Target, a putative pterin-4-alpha-carbinolamine dehydratase from Rhodothermaceae bacterium: MNRDPLDQKTLNDALASLQNWEFRNDRLTRTFKFADFREAVAFIVRIGFCADHLDHHPILYNVYNQVSIELTTHSAGNRVSQMDVLLAQAIDKVFGK

Starting antibody Fv, with heavy (HC) and light (LC) chains each numbered sequentially: VH: QVQLVQSGGGLVKPGGSLRLSCAASGFDFNFIYMSWIRQAPGKGLEWVSDINWFRDDKEYADFVKGRLTISRDNVKNSMYLHMNSLRVEDTAVYYCARTSSSDSVWGQGTLVTVSA VL: EIVMTQSPGTLSLSPGETATLSCRASQMVVDQLLAWYQQRRGQAPRLLIYGASKRATDTPDRFRGSGSGTDFILTISRLEPEDFAVYYCQYSFNSPQTFGQGTKLEIK

The predicted pose of the binder on its target:
């Protein structure tokens, strides 16, 4: 089940490939900065399509030109699962890095 | 560049209280997690507390639980450590820090001395 | 709880030499969450190495992290005067964050 908590080795491998994401307290986090507010909002809309496609949705926080994203899996007891890794990868592709 | 500027330390008697402040400055403030870390004179680094900046989730080391509380003010881009029922063993330099897996920003440290 | 044990406690060397600092975890850790910090006298700590082996911004290439699992090494080649400081390893999976007790690198 892709929503099961990752074991240590799988988590280690995932973090090695997600170098711009941070793991802390059972969450993957990344903050994105844009030129202005409208670019930040456009990014939020674009990742919304990725989240709906995966049926897996992030915590989103936006202040002006910054978007902070936290990924965790509620059904895994609020721990990181493969779905969080897949969504992080999809978000990185939308951002372009 | 983000900088963390600390204030609020000093000398206090056992059982006393202090509030430590940590203000972020710069053009860009994108921290999700902030920490308090302390260092007793001549000793190593010891984690005290964390806060998730946006969700206000807080964690504390067992040795300070119930006596110290962390808080934040997102408008002022500031974090505080409210210290109560202080003991002599709480004497240390207290650092605020953003400690991520790939980057860290530390304040300059604030000395707290607890002495009869 | 994971304990990080550093050795040696103190290492006395001369500029130009190579330092080898050890950090051992009490159980297997996630390598990507293992870090090394430097603290010069009178200063706040600064991040040197993250993910066990990746150099942080502004870390000179003479600093090299290696190891995995339970055993981690910081190697400092061609020691400069400013490298004589205290070094901490740190593991930050969940709260609490765990620091080693430190290795002091001092001039012989």
């Amino acid at each position: 089940m892709n929503r099961d908590p990752l074991d240590q080795k799988t988590l280690n491998d995932a973090l090695a490939s997600l170098q711009n994401w941070e793991f802390r307290n059972d969450r993957l986090t990344r903050t994105f900065k844009f030129a202005d507010f409208r670019e930040a909002v456009a990014f939020i809309v674009r990742i919304g399509f990725c989240a709906d496609h995966l049926d897996h949705h992030p915590i989103l926080y936006n202040v002006y030109n910054q978007v902070s994203i936290e990924l965790t899996t509620h059904s895994a007891g609020n721990r990181v699962s493969q779905m969080d890794v897949l969504l992080a990868q999809a978000i990185d592709k939308v951002f372009g890095k | 560049q983000v900088q963390l500027v600390q204030s609020g330390g000093g000398l206090v008697k056992p059982g006393g209280s202090l509030r430590l402040s940590c203000a972020a400055s710069g053009f860009d403030f994108n921290f999700i997690y902030m920490s308090w870390i302390r260092q007793a004179p001549g000793k190593g680094l010891e984690w005290v507390s964390d806060i998730n900046w946006f969700r206000d989730d807080k964690e504390y080391a067992d040795f300070v639980k119930g006596r110290l509380t962390i808080s934040r003010d997102n408008v002022k881009n500031s974090m505080y450590l409210h210290m109560n029922s202080l003991r002599v063993e709480d004497t240390a330099v207290y650092y605020c820090a953003r400690t991520s897996s790939s980057d860290s920003v530390w304040g300059q440290g604030t000395l707290v001395t607890v002495s009869a | 709880e994971i304990v990080m044990t550093q050795s040696p406690g103190t290492l006395s060397l001369s500029p130009g030499e190579t330092a080898t600092l050890s950090c051992r975890a009490s159980q297997m850790v996630v390598d990507q969450l293992l870090a090394w910090y430097q603290q010069r006298r009178g200063q706040a700590p600064r991040l040197l190495i993250y993910g066990a082996s990746k150099r942080a911004t502004d870390t000179p290439d003479r600093f090299r992290g290696s190891g995995s699992g339970t055993d981690f090494i910081l190697t400092i080649s061609r020691l400069e005067p400013e490298d004589f400081a205290v070094y901490y390893c740190q593991y930050s999976f969940n709260s609490p964050q765990t620091f080693g007790q430190g290795t002091k690198l001092e001039i012989k």

All structures and outcomes described here were computed, and none was tested in the laboratory.

The first variant combined HC F27->H with LC M28->Y, Q32->P and S92->K, and predicted affinity was essentially unchanged. LC K92 formed a salt bridge with target E22. However, LC Q32 had lain against target N12, L15 and A16, with a backbone hydrogen bond to N12, and proline kept only A16. LC Y28 lost a backbone bond to target Q8, while HC position 27 stayed off the interface. Gains and losses may have cancelled, and the starting design remained the parent.

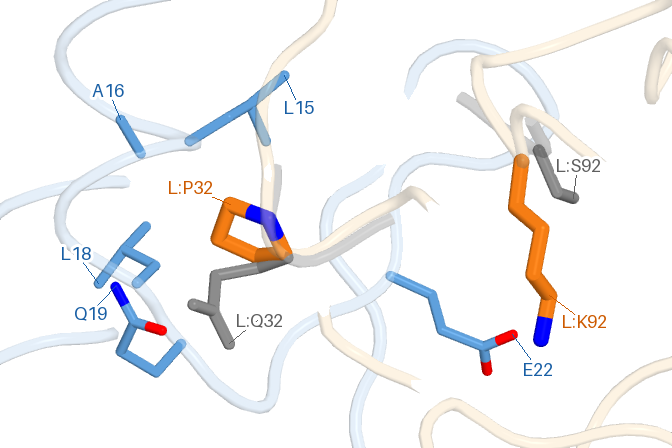
LC Q32->P and S92->K near target L15, A16 and E22, with old side chains gray, new ones orange and target residues blue. These views use one predicted model apiece and draw its polar contacts as dashes; the text follows the consensus of the predictions, so the two can differ.

With LC L33->W and S95->H, predicted affinity decreased sharply. The variant could not be placed reliably on the target, so its contacts are unknown. In the parent, LC L33 rested against the hydrophobic target residues L15 and F23, and LC S95 hydrogen-bonded to target N25. Either larger ring may have crowded its site.

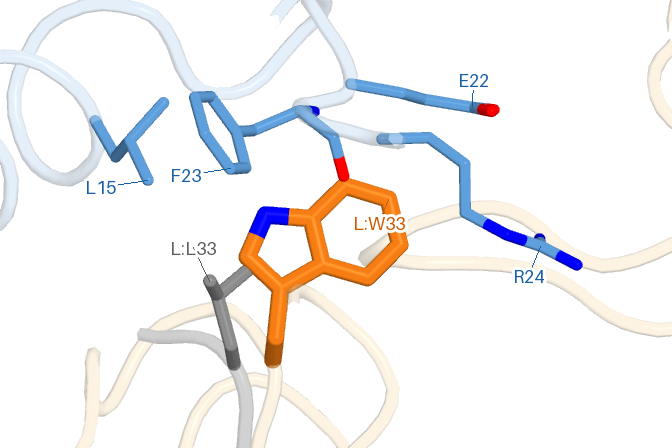
LC L33->W, overlaid on the parent's pose, with target L15, E22, F23 and R24.

HC S100->T with LC S92->T and F93->I also produced a large decrease in predicted affinity. Again, no trustworthy complex emerged. HC S100 had contacted target E22, LC S92 had grazed target F23, and LC F93 had covered target L11 and F23. Losing that aromatic ring is a plausible cause, although all the new side chains branch close to the backbone and any could have fitted poorly.

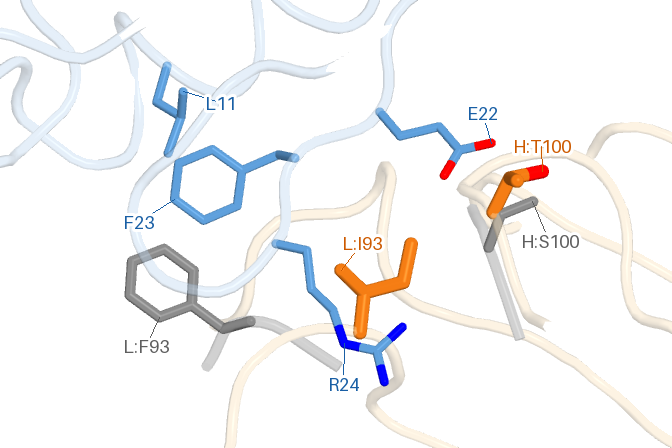
LC F93->I and HC S100->T, overlaid on the parent's pose, with target L11, E22, F23 and R24.

Pairing HC D56->G with LC F93->Y increased predicted affinity. LC Y93 kept the ring contacts with target L11 and F23 and added hydrogen bonds to target D26 and, backbone to backbone, N25. Tyrosine seems suited to a hydrophobic patch with an acidic edge. HC position 56 made no lasting contact in either form, though an indirect effect of glycine cannot be excluded. This variant became the parent.

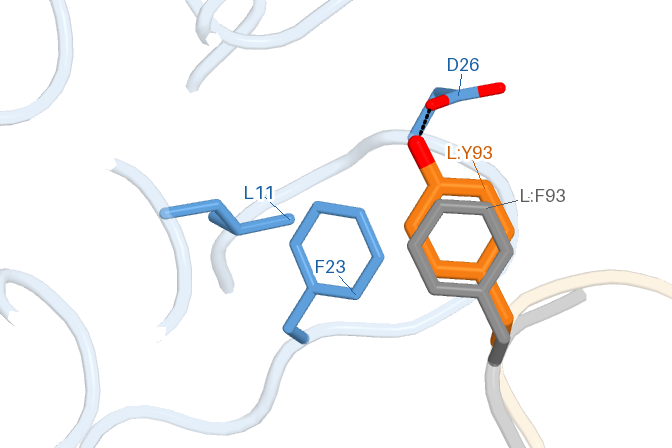
LC F93->Y with target L11, F23 and D26.

After HC D50->F and S101->N, predicted affinity decreased steeply. The binding orientation was too uncertain to read. HC D50 had formed a salt bridge with target R24, whereas HC S101 had only brushed target W21 and E22. Exchanging the arginine's charge partner for a bulky, neutral ring is the likelier explanation.

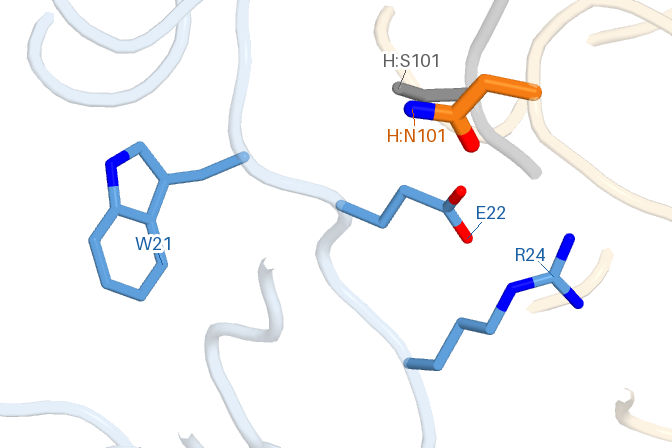
HC S101->N with target W21, E22 and R24.

HC F54->I and S102->R, together with LC Q97->L, gave a large increase in predicted affinity. HC S102 had made no lasting contact, but arginine reached target Q19 and N20 and hydrogen-bonded to the backbone of Q19 and W21. Its long side chain carries hydrogen-bond donors that suit exposed loop carbonyls, so it probably contributed. HC I54 retained target Y61 while giving up S68 and E70, and LC L97 lay against target R24 as glutamine had. Nearby, HC Y33 gained a bond to target N25 and HC S35 lost one to R24. The whole set passed into the new parent.

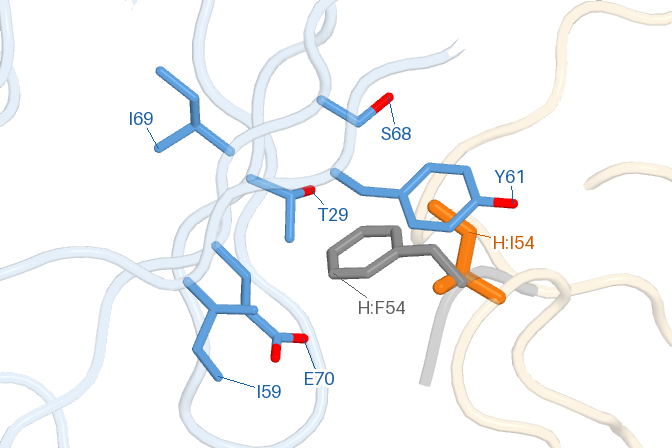
HC F54->I with target I59, Y61, S68 and E70.

The variant with HC F29->Y and LC L33->I decreased predicted affinity substantially. HC F29 had contacted target Y61 and bonded through its backbone to S68, whereas tyrosine sat by target T31 and Q66 instead. LC I33 kept target F23 but lost L15, suggesting that leucine's shape spans this hydrophobic pair better. Either change could have been responsible.

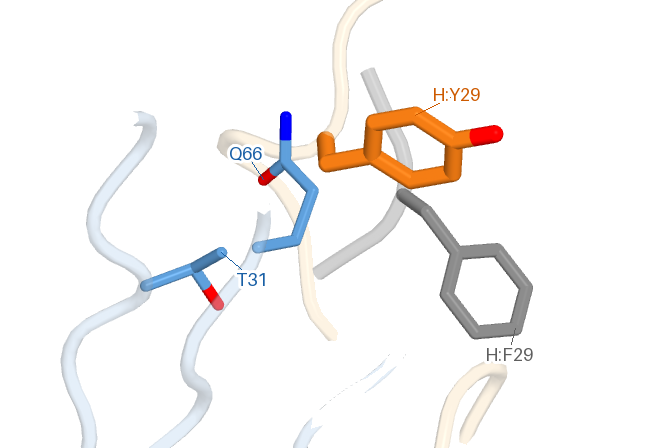
HC F29->Y with target T31 and Q66, the parent overlaid on the variant's pose.

HC D28->G and N30->Y with LC S92->E likewise brought a large decrease in predicted affinity. Glycine removed the salt bridge from HC D28 to target K33 and its hydrogen bond to Q66, and HC Y30 remained as marginal as the asparagine. Bonds from HC Y33 to target N25 and from the HC S101 backbone to target E22 also disappeared. LC E92 gained a salt bridge with target R24, apparently too little to compensate.

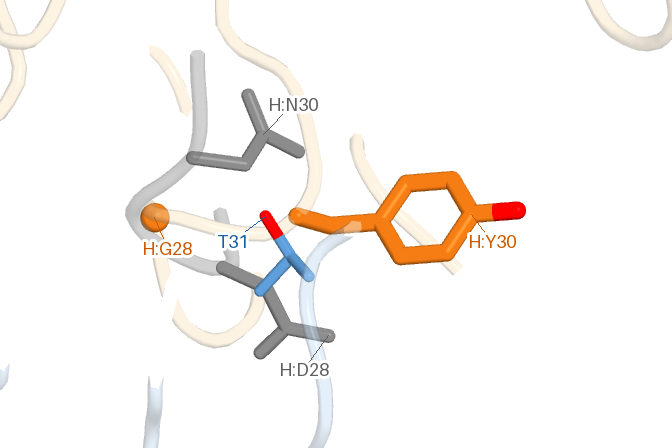
HC N30->Y and D28->G near target T31, the parent overlaid on the variant's pose.

When HC R55->L was combined with LC Y93->R, predicted affinity decreased. Leucine removed a positive charge from beside target R27, but also the salt bridge to target E70. LC R93 kept target F23 and N25, paired with D26 and bonded to Q8, yet it lost L11 and brought its charge close to target R79. On a surface with such mixed charges, a new salt bridge can come with repulsion, which may have happened here.

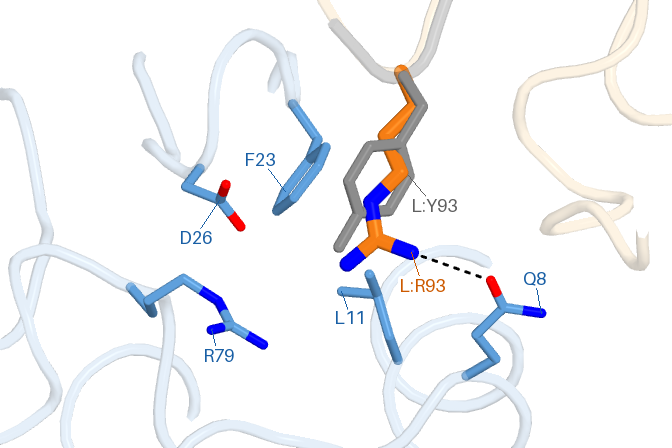
LC Y93->R with target Q8, L11, F23, D26 and R79.

HC D28->Q, LC M28->Y and LC S95->Q together decreased predicted affinity. The neutral HC Q28 lost the salt bridge with target K33 and only skimmed Q66. LC S95 had hydrogen-bonded to target R24 and N25, but the longer glutamine held neither, and HC S101 lost its bonds to target E22. Closer contact between LC Y28 and target Q8 seemingly did not make up for these polar losses.

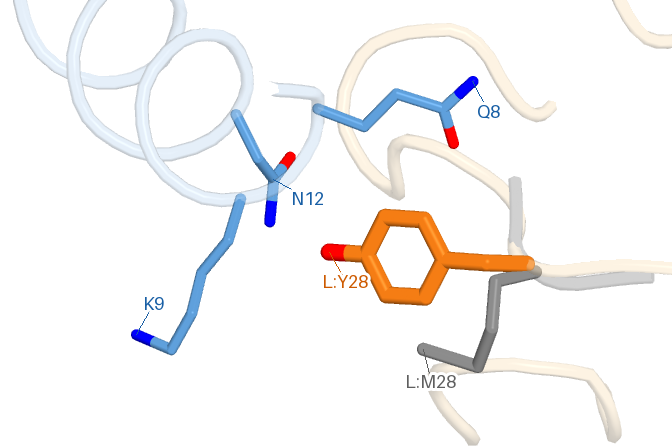
LC M28->Y with target Q8, K9 and N12.

HC F31->I, Y33->F and S101->D left predicted affinity about where it was. HC F31 had spread across target T29, I59, Y61 and S68 to E70, and isoleucine kept none of this. HC F33 stayed against target R24 but, lacking the hydroxyl, lost the bond to N25. HC D101 gave up serine's bonds to target E22. The contacts do not explain why so much was lost at so little cost, and the parent was retained.

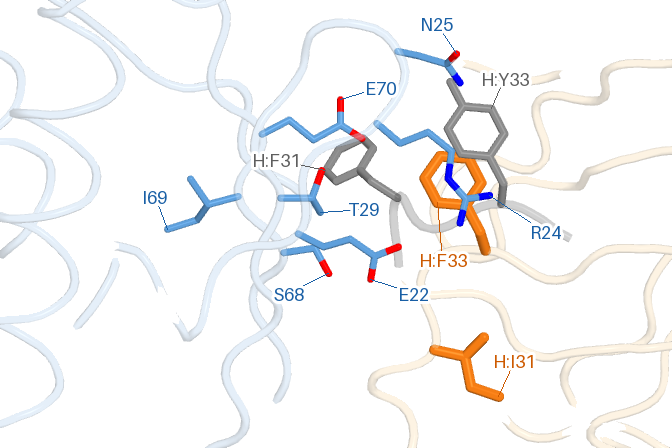
HC Y33->F and F31->I with target R24, N25, T29, S68 and E70.

A large decrease in predicted affinity followed HC N30->L with LC Y93->I. HC L30 found a contact with target V63, but LC I93 held only target F23, losing L11 and the backbone bond to N25. LC L97 also left target R24. Both variants with isoleucine at LC position 93 fared badly, which suggests a preference for an aromatic ring, though neither tested it alone.

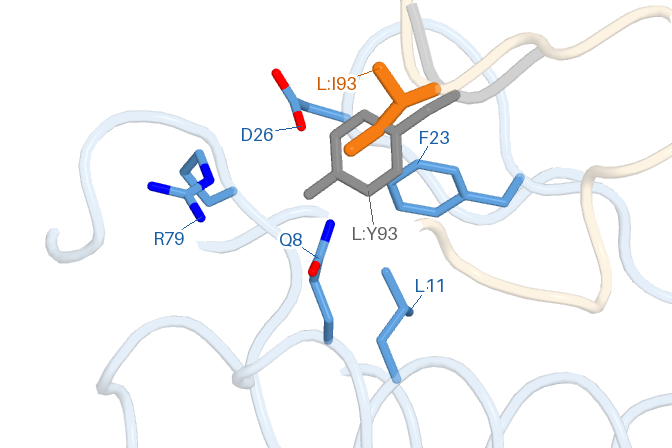
LC Y93->I with target Q8, L11, F23, D26 and R79.

For HC N30->Q with LC D31->R, K54->V and Y91->H, predicted affinity decreased greatly. LC D31 had sat against target N12 with a backbone hydrogen bond, while arginine made only glancing contact. HC position 30 stayed peripheral, and LC positions 54 and 91 lost faint contacts with target A16 and Q19, and with Q8, respectively. A looser hold on the target helix around N12 is one possible cause.

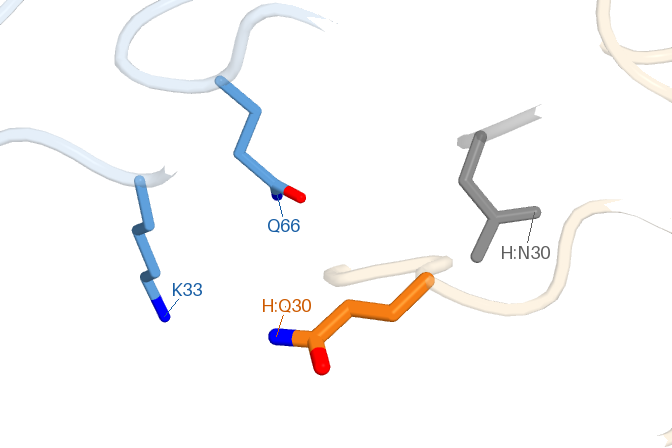
HC N30->Q with target K33 and Q66, the parent overlaid on the variant's pose.

LC Y91->N and S95->A decreased predicted affinity. LC Y91 had only grazed target Q8, and asparagine made no contact. Alanine, with no hydroxyl, lost the bonds from LC S95 to target R24 and N25, and HC Y33 and LC Y93 let go of N25 too. Together with the glutamine result, this suggests that a small hydroxyl side chain helps organize the interface here.

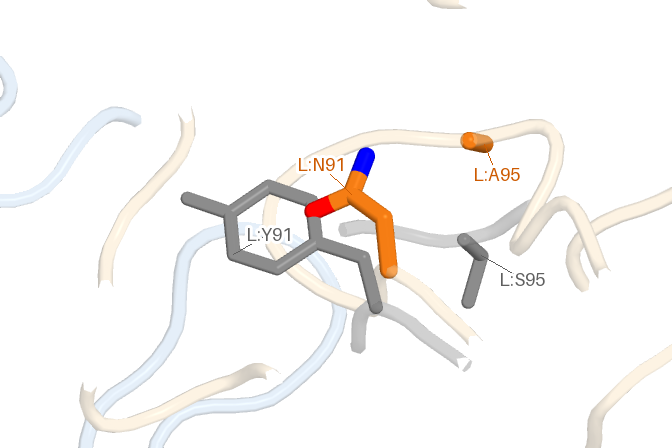
LC S95->A and Y91->N, the parent overlaid on the variant's pose.

HC F29->L and S101->L, combined with LC V30->I and K54->T, increased predicted affinity. HC L101 lost serine's side-chain bond to target E22 but kept the backbone bond and settled against E22 and F23. The slightly larger LC I30 reached target L11 as well as Q8 and N12. HC L29 traded target Y61 and S68 for K33, and LC T54 made no lasting contact. Fuller coverage of the hydrophobic L11 and F23 plausibly drove the gain, and these replacements were kept.

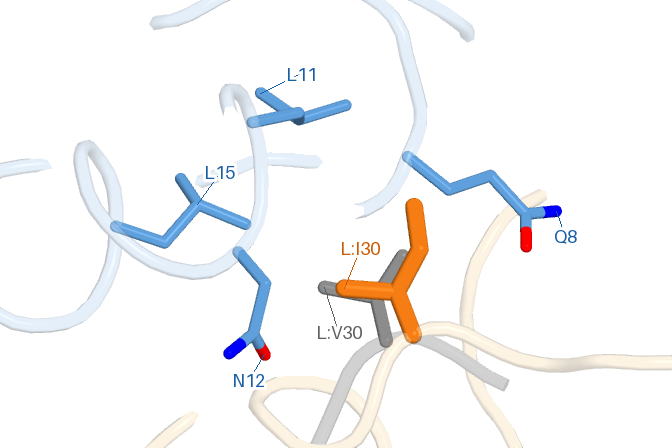
LC V30->I with target Q8, L11, N12 and L15.

That variant was the best overall, with a confidently modelled interface and a large increase in predicted affinity over the start. It carried HC F29->L, F54->I, D56->G, S101->L and S102->R, and LC V30->I, K54->T, F93->Y and Q97->L.

Final sequence: VH: QVQLVQSGGGLVKPGGSLRLSCAASGFDLNFIYMSWIRQAPGKGLEWVSDINWIRGDKEYADFVKGRLTISRDNVKNSMYLHMNSLRVEDTAVYYCARTSLRDSVWGQGTLVTVSA VL: EIVMTQSPGTLSLSPGETATLSCRASQMVIDQLLAWYQQRRGQAPRLLIYGASTRATDTPDRFRGSGSGTDFILTISRLEPEDFAVYYCQYSYNSPLTFGQGTKLEIK

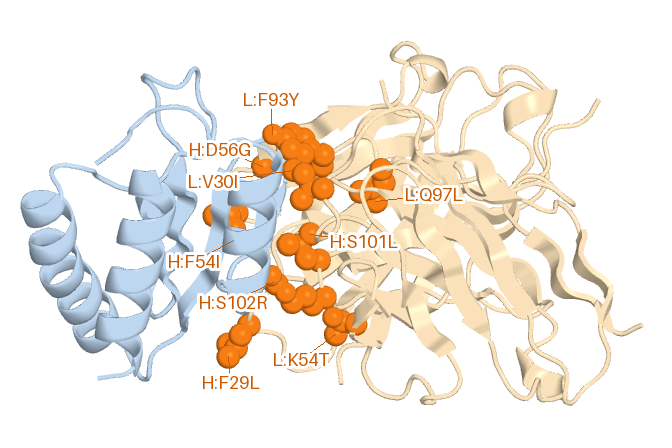
The final complex, with the target pale blue, the binder pale orange and side chains that differ from the start as orange spheres.

Since replacements always came in groups, the preferences of single positions are inferences. The predictions favored covering target L11, L15 and F23 with hydrophobic side chains: isoleucine at LC 30, leucine at LC 33 and HC 101, and tyrosine at LC 93, which also bonded to target N25 and D26. Around this patch they favored matched polar partners: HC D50 for target R24, LC S95 for N25, HC R55 for E70, and the long HC R102 for the target backbone from L15 to W21. LC D31 and Q32 held target N12, and isoleucine at HC 54 sufficed against target Y61.

The predictions argued against variants that removed the acid at HC 28 or 50, replaced LC L33, S95 or HC N30, put arginine at LC 31, or took the aromatic ring from LC 93. New salt bridges alone were no sign of progress, as the variants that formed them also lost existing contacts and never increased predicted affinity.